# A minibinder against a redoxin domain-containing protein

The target was a redoxin domain-containing protein from Bacillota.

Target sequence: MMLKVGDKLPRFELNDQNENIVSSDQFEGKKLLLSWHPLGFTSVCTDQMRDLAKNYEEITAKGYVPLGFSVDTQPAKFVWANSIGIDYDEIKLLSDFNPFGAYAKELGIFSEDIGASERVNILVDENGVVTWIKVYEKSEYPDFDEVLANL

Starting binder sequence: MSEEERRKKLKETVDNRIEAMENMTKEQRKESLIELAQLINEYRMGPGNPEEEMRPILRKLRNAVKKYGLKNF

Structure prediction before any mutation:
């Protein structure tokens, strides 16, 4: 069953692009923006992650921690993040590869048809409760102004 | 081509690209790491590529990233 508004976000514990473990417990009391994309190295996914970086100041000023997610492997995320200019001190990119897509499946956003997550933006409040979800078409470039309007 | 043959060919391609990095410039290595990661990621998402069968190839990418990534990024 897919995650919905009002649900408590399931706990995660995943490697970021620099092989550091990032757990949802580290953000207790903070709001989260979870930004999921299907696969790295594509133009839409690149633009989506660059939008997190471009809007980092506004996102954090409103109390949110921005996090990127996909099933890409940790080493692929390292290479990709550096190639597209993601600042590690601002944006962590988390790998849902091992076990493969396990967190995406737990959230109900894993697509068996493509072997990756759907494209989804999720807002979570300081109590760990989902407040907003937008699921996009696979090739749809998310309107980040809409995300910002819901912060 | 069988899935076993596809993985063998991928492994040979990965080995050859990593070996070639030894003689590259800093910028060439950066480009090669990007291409290598993309190549492996594309194969991983193909049919018949369970995580366990891909693990040796993924380890080669991790080792190449450790050897060259910090120097070139």
């Amino acid at each position: 069953m897919m995650l919905k508004v009002g649900d408590k976000l399931p706990r995660f514990e995943l490697n970021d692009q620099n092989e550091n473990i990032v757990s949802s417990d580290q953000f207790e009391g903070k709001k989260l923006l979870l930004s999921w994309h299907p696969l790295g190295f594509t133009s839409v996914c690149t633009d989506q992650m660059r939008d997190l970086a471009k809007n980092y100041e506004e996102i954090t000023a409103k109390g949110y921690v921005p996090l990127g997610f996909s099933v890409d492997t940790q080493p692929a995320k390292f290479v990709w993040a550096n190639s597209i200019g993601i600042d590690y001190d601002e944006i962590k990119l988390l790998s849902d590869f091992n076990p493969f897509g396990a967190y995406a499946k737990e959230l109900g956003i894993f697509s068996e048809d493509i072997g990756a997550s759907e494209r989804v933006n999720i807002l979570v409040d300081e109590n760990g409760v989902v407040t907003w979800i937008k699921v996009y078409e696979k090739s749809e470039y998310p309107d980040f102004d809409e995300v910002l309007a819901n912060l | 081509m069988s899935e076993e043959e596809r993985r063998k060919k991928l492994k040979e391609t990965v080995d050859n690209r990593i070996e070639a990095m030894e003689n590259m410039t800093k910028e060439q290595r950066k480009e090669s790491l990007i291409e290598l990661a993309q190549l492996i990621n594309e194969y991983r998402m193909g049919p018949g590529n369970p995580e366990e069968e891909m693990r040796p190839i993924l380890r080669k990418l991790r080792n190449a990233v450790k050897k060259y990534g910090l120097k070139n990024f």

All structures and outcomes described here were computed predictions, untested by experiment.

## 1. Binder positions 41, 62 and 73

Mutating Asn41 to Ser, Arg62 to Ile and Phe73 to Val reduced predicted binding relative to the starting design, which remained the parent. Asn41 had hydrogen-bonded to target Asp72, Arg62 had formed a salt bridge with target Glu19, and Phe73 had rested against target Phe78. Shorter side chains may have lost these contacts, but the mutant could not be placed reliably.

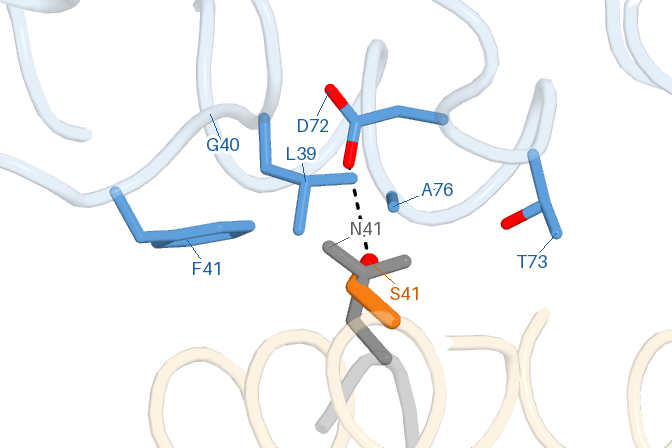
Asn41 to Ser, with the old side chain gray, the new one orange, and target residues including Phe41 and Asp72 blue. In every panel, a dashed line is a polar contact in that particular model; the text follows the consensus of the predictions, so the two can differ.

## 2. Binder positions 66, 70 and 73

With Lys66 to Arg, Leu70 to Ser and Phe73 to Asn, predicted binding went down, and the parent was kept. Leu70 and Phe73 had both covered target Phe78. No dependable arrangement emerged, although small polar groups would plausibly make poor partners for that ring.

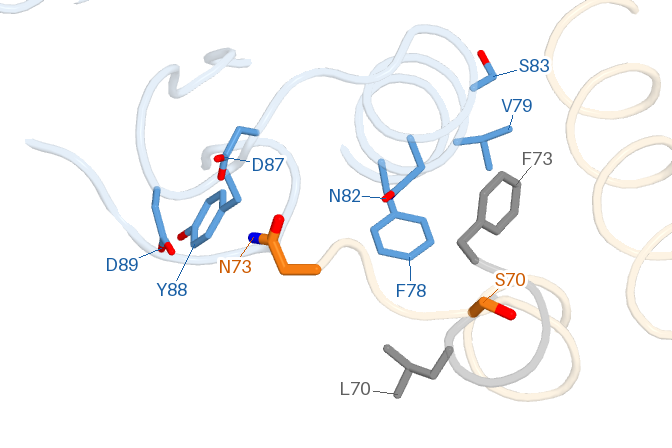
Phe73 to Asn and Leu70 to Ser, near target Phe78 and Asn82.

## 3. Binder positions 34, 46 and 65

Following Ile34 to Val, Gly46 to Lys and Val65 to Phe, the complex showed improved predicted binding, and this mutant became the parent. Val65 had touched target Pro75 and Phe78, whereas Phe65 lay against Phe41, Pro75, Ala76 and Val79, perhaps filling that nonpolar patch better. Val34 retained only target Phe41, and Lys46 grazed target Asp113. The binder also shifted, losing its salt bridge to target Glu19, so no single change could be credited.

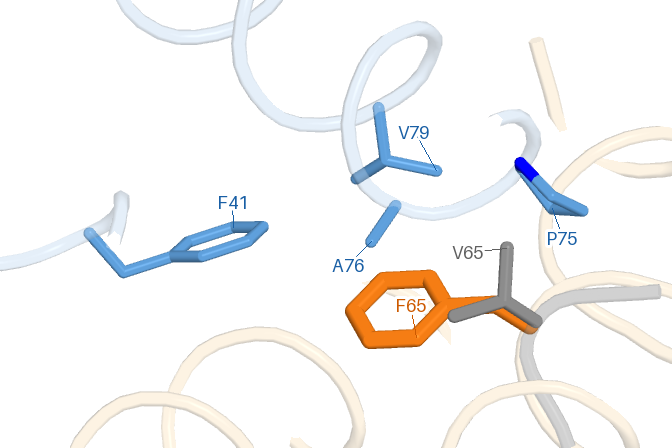
Val65 to Phe, among target Phe41, Pro75, Ala76 and Val79.

## 4. Binder positions 51 and 55

The effect of Glu51 to Trp and Arg55 to Leu was to reduce predicted binding greatly. In the parent, Glu51 had touched target Phe100 and paired with Lys105, despite the like charge of target Glu112 nearby. Tryptophan could not form that salt bridge, a possible cause, though the mutant's placement was uncertain.

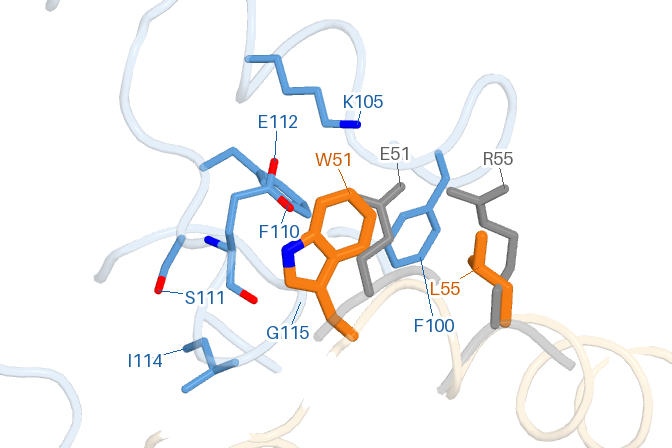
Glu51 to Trp and Arg55 to Leu, near target Phe100, Lys105 and Glu112.

## 5. Binder positions 47 and 65

With Pro47 to Thr and Phe65 to Leu, predicted binding fell sharply. No reliable complex was obtained. Leucine may have covered target Phe41, Pro75, Ala76 and Val79 less fully than the ring had, while removing proline may have loosened a binder loop.

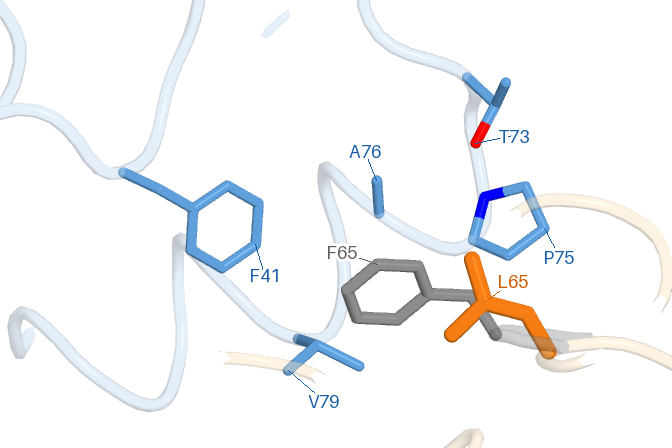
Phe65 to Leu, near target Phe41, Pro75 and Val79.

## 6. Binder positions 49, 58 and 65

Following Asn49 to Ser, Leu58 to Tyr and Phe65 to Trp, modelled binding was severely impaired. Leu58 had leaned on target Phe100, and Phe65 on the patch around target Pro75. Enlarging both together might have crowded the interface, but no trustworthy arrangement was available to show this.

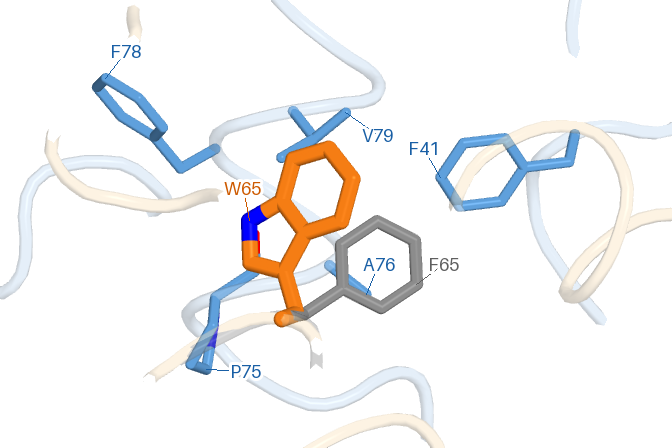
Phe65 to Trp, near target Phe41, Pro75 and Phe78.

## 7. Binder positions 34, 51 and 66

Combining Val34 to Ala, Glu51 to Asp and Lys66 to Met greatly reduced predicted binding, and the parent again stood. Val34 had contacted target Phe41, and Lys66 target Pro75. Alanine offered less nonpolar surface, and aspartate, though still negative, may have fallen short of target Lys105. The mutant's position remained unresolved.

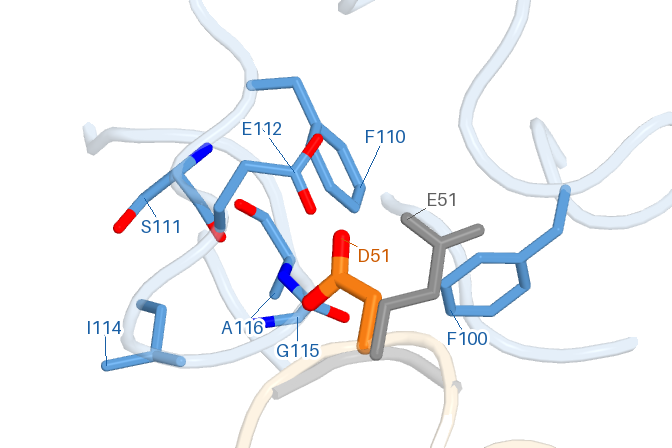
Glu51 to Asp, near target Phe100 and Glu112.

## 8. Binder positions 41 and 71

With Asn41 to Gln and Lys71 to Glu, predicted binding rose greatly, and both mutations were carried forward. Like asparagine, Gln41 touched target Leu39 and hydrogen-bonded to the backbone of target Gly40. Longer by one methylene, it also formed a hydrogen bond with target Asp72. Position 71 made no persistent contact either way, so the added bond was a plausible explanation, though never tested alone.

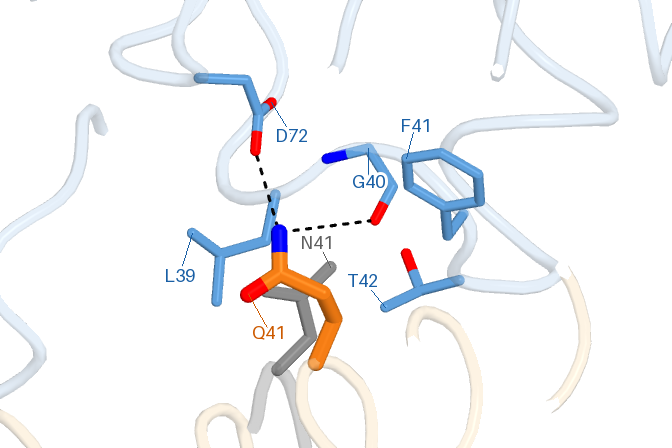
Asn41 to Gln, beside target Leu39, Gly40 and Asp72.

## 9. Binder positions 32, 53 and 62

Following Ser32 to Thr, Glu53 to Val and Arg62 to Phe, the complex showed improved predicted binding, giving a new parent. Arg62 had touched target Thr73, and Phe62 reached Pro75 as well. Aromatic rings often stack well against proline, which may have helped. The other mutations made no lasting target contact, although indirect effects remained possible.

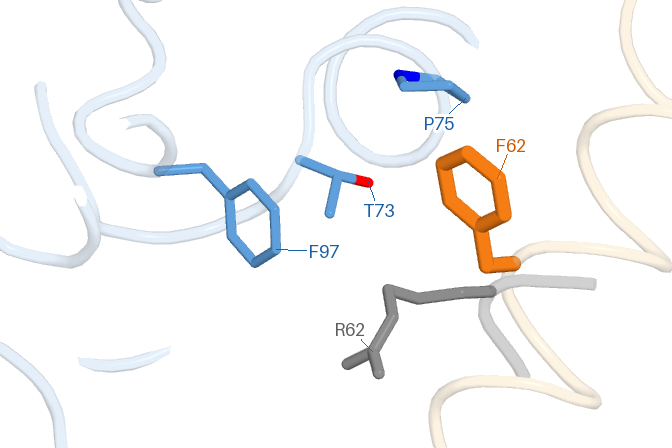
Arg62 to Phe, beside target Thr73, Pro75 and Phe97.

## 10. Binder positions 34, 37 and 41

What Val34 to Ile, Ala37 to Glu and Gln41 to Asn did to predicted binding was reduce it sharply. The mutant found no convincing orientation. Shortening Gln41 probably sacrificed the bond to target Asp72, while Glu37 put a charge where alanine had met the ring of target Phe41.

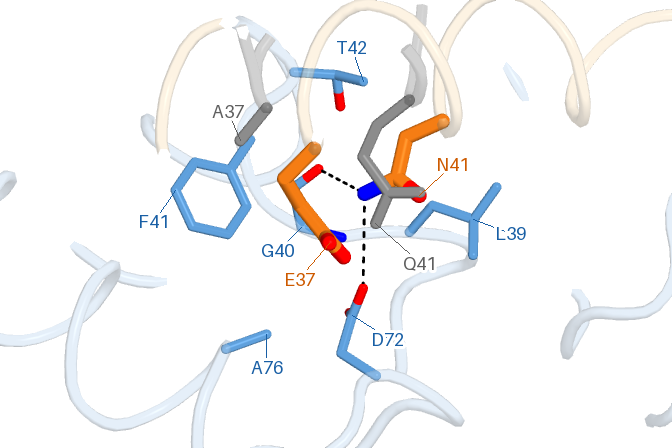
Gln41 to Asn and Ala37 to Glu, near target Phe41 and Asp72.

## 11. Binder positions 37, 59 and 65

With Ala37 to Gly, Arg59 to Gln and Phe65 to Trp, predicted binding went up, and the mutant became the parent. Trp65 kept the contacts with target Phe41, Pro75, Ala76 and Val79. Gly37 only brushed target Phe41, Gln59 stayed off the interface, and binder Gln41 settled against target Gly40. Since tryptophan had also appeared in mutant 6, context seemed to matter: glycine may have made room for it, or other mutations may have caused the earlier loss.

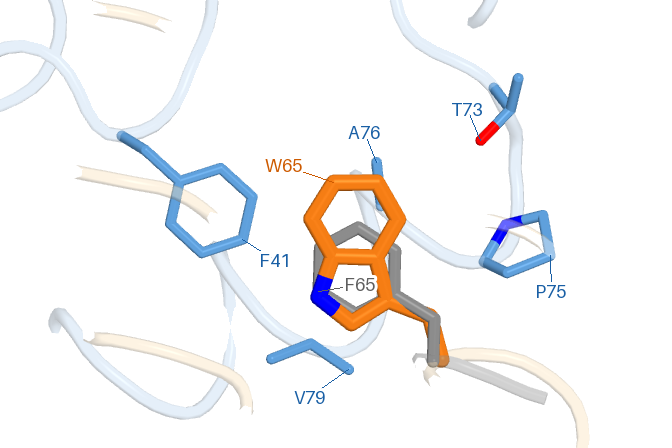
Phe65 to Trp, among target Phe41, Pro75, Ala76 and Val79.

## 12. Binder positions 41 and 50

Following Gln41 to His and Pro50 to Lys, predicted binding was severely impaired. Gln41 had lain along target Leu39, Gly40 and Phe41 while bonding to Asp72, a geometry that a rigid imidazole perhaps could not match. Pro50 had only skimmed the target but may have shaped its own loop. The complex was too uncertain to distinguish these explanations.

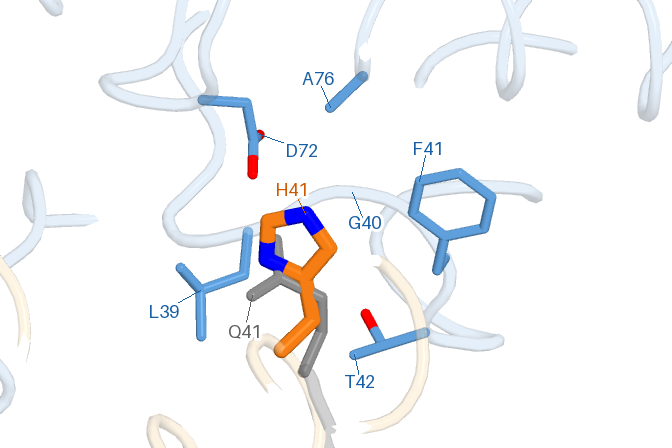
Gln41 to His, near target Leu39, Gly40 and Asp72.

## 13. Binder positions 38, 44 and 51

The effect of Gln38 to Leu, Arg44 to Asn and Glu51 to Leu was a large reduction in predicted binding. The original residues had contacted target Phe41, Leu39 and Phe100, respectively. The binder now sat differently: Leu38 met target Ser83, Asn44 scarcely reached target Phe41, and Leu51 had no stable partner. The old contacts may together have fixed its orientation.

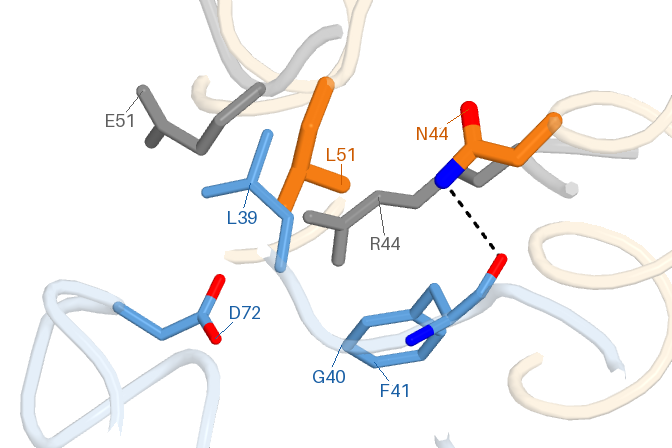
Arg44 to Asn and Glu51 to Leu, with target Leu39, Phe41 and Asp72.

## 14. Binder positions 41, 45 and 65

With Gln41 to His, Met45 to Leu and Trp65 to Val, predicted binding dropped steeply. The binder shifted, and His41 lacked the bond to target Asp72. Leu45 lost methionine's contacts with target Pro38, Leu39 and Ile114, while Val65 retained only target Pro75. New polar contacts elsewhere apparently could not compensate.

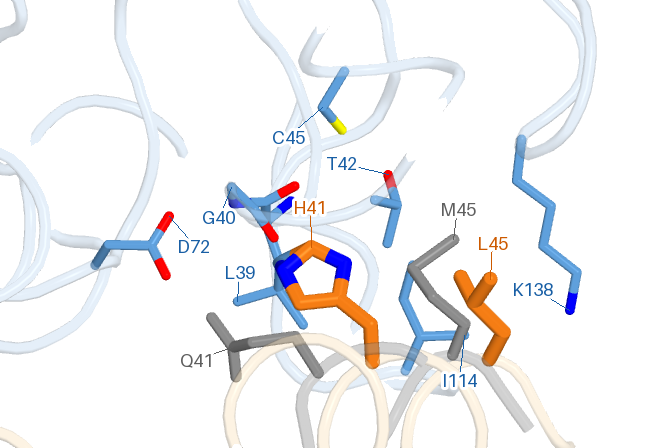
Gln41 to His and Met45 to Leu, near target Leu39, Asp72 and Ile114.

## 15. Binder positions 31, 51 and 69

Following Glu31 to Asp, Glu51 to His and Gly69 to Asn, the complex showed impaired predicted binding. His51 kept target Phe100 and added Phe97, while Asp31 and Asn69 made no regular contact. However, the binder moved, drawing its Gln38 and Gln41 off target Phe41, which may have outweighed the gains.

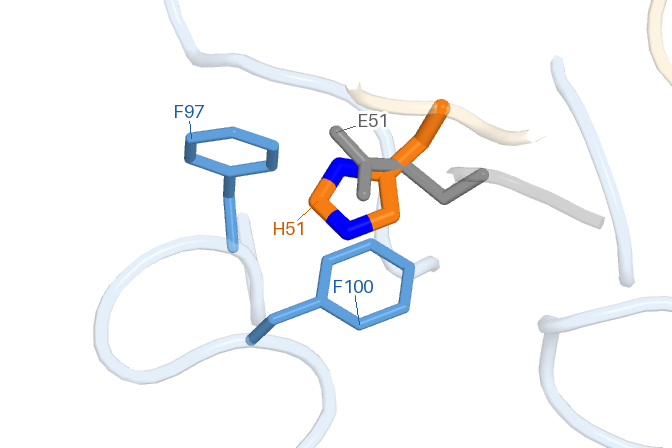
Glu51 to His, beside target Phe97 and Phe100.

## 16. Binder positions 33, 34 and 51

Mutating Leu33 to Glu, Val34 to Met and Glu51 to Gln greatly reduced predicted binding relative to the parent. Leu33 had rested on target Val79, and Glu51 on target Phe100. Burying a carboxylate against valine would probably be costly, but the mutant gave no reliable structure.

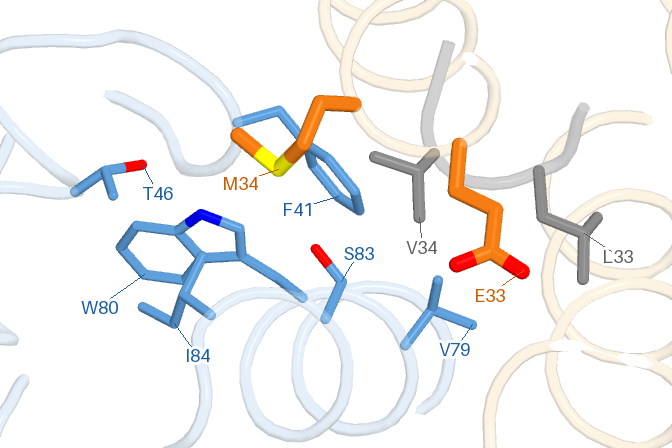
Val34 to Met and Leu33 to Glu, near target Phe41, Val79 and Ser83.

## The resulting design

Mutant 11 was the best overall, with far stronger predicted binding than the start and a confidently modelled interface. It accumulated the mutations of mutants 3, 8, 9 and 11.

Final sequence: MSEEERRKKLKETVDNRIEAMENMTKEQRKETLVELGQLIQEYRMKPGNPEEVMRPILQKLFNAWKKYGLENF

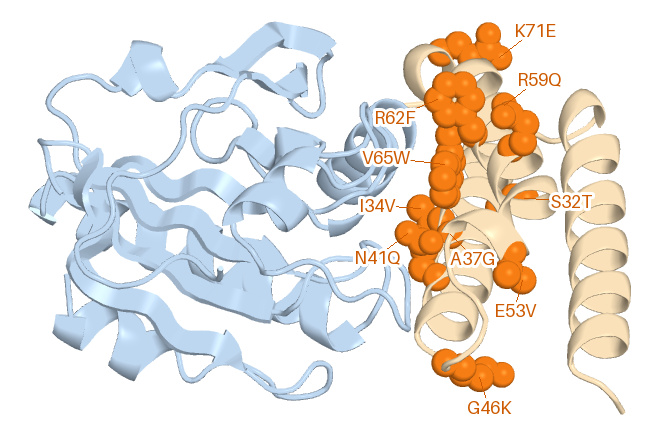
The final complex, with the target pale blue, the binder pale orange, and side chains differing from the start as orange spheres.

The predictions favored broad nonpolar contact supported by well-placed hydrogen bonds, although no mutation was tested alone. On the binder's third helix, they favored a large aromatic at position 65 against target Phe41, Pro75, Ala76 and Val79, with tryptophan accompanied by glycine at 37. They also favored Phe62 over target Thr73 and Pro75, and hydrophobic residues at 70 and 73 over target Phe78.

On the second helix, they favored glutamine at 41, long enough to reach target Asp72. Around it, Leu33 met target Val79, Gln38 met target Phe41, Glu42 bonded to the backbone of target Ser43, and Arg44 and Met45 covered target Leu39.

The predictions disfavored mutants carrying glutamate at binder position 33 or 37, serine, histidine or a return to asparagine at 41, an aliphatic residue replacing the ring at 65, small polar residues at 70 and 73, or any tested replacement of Glu51.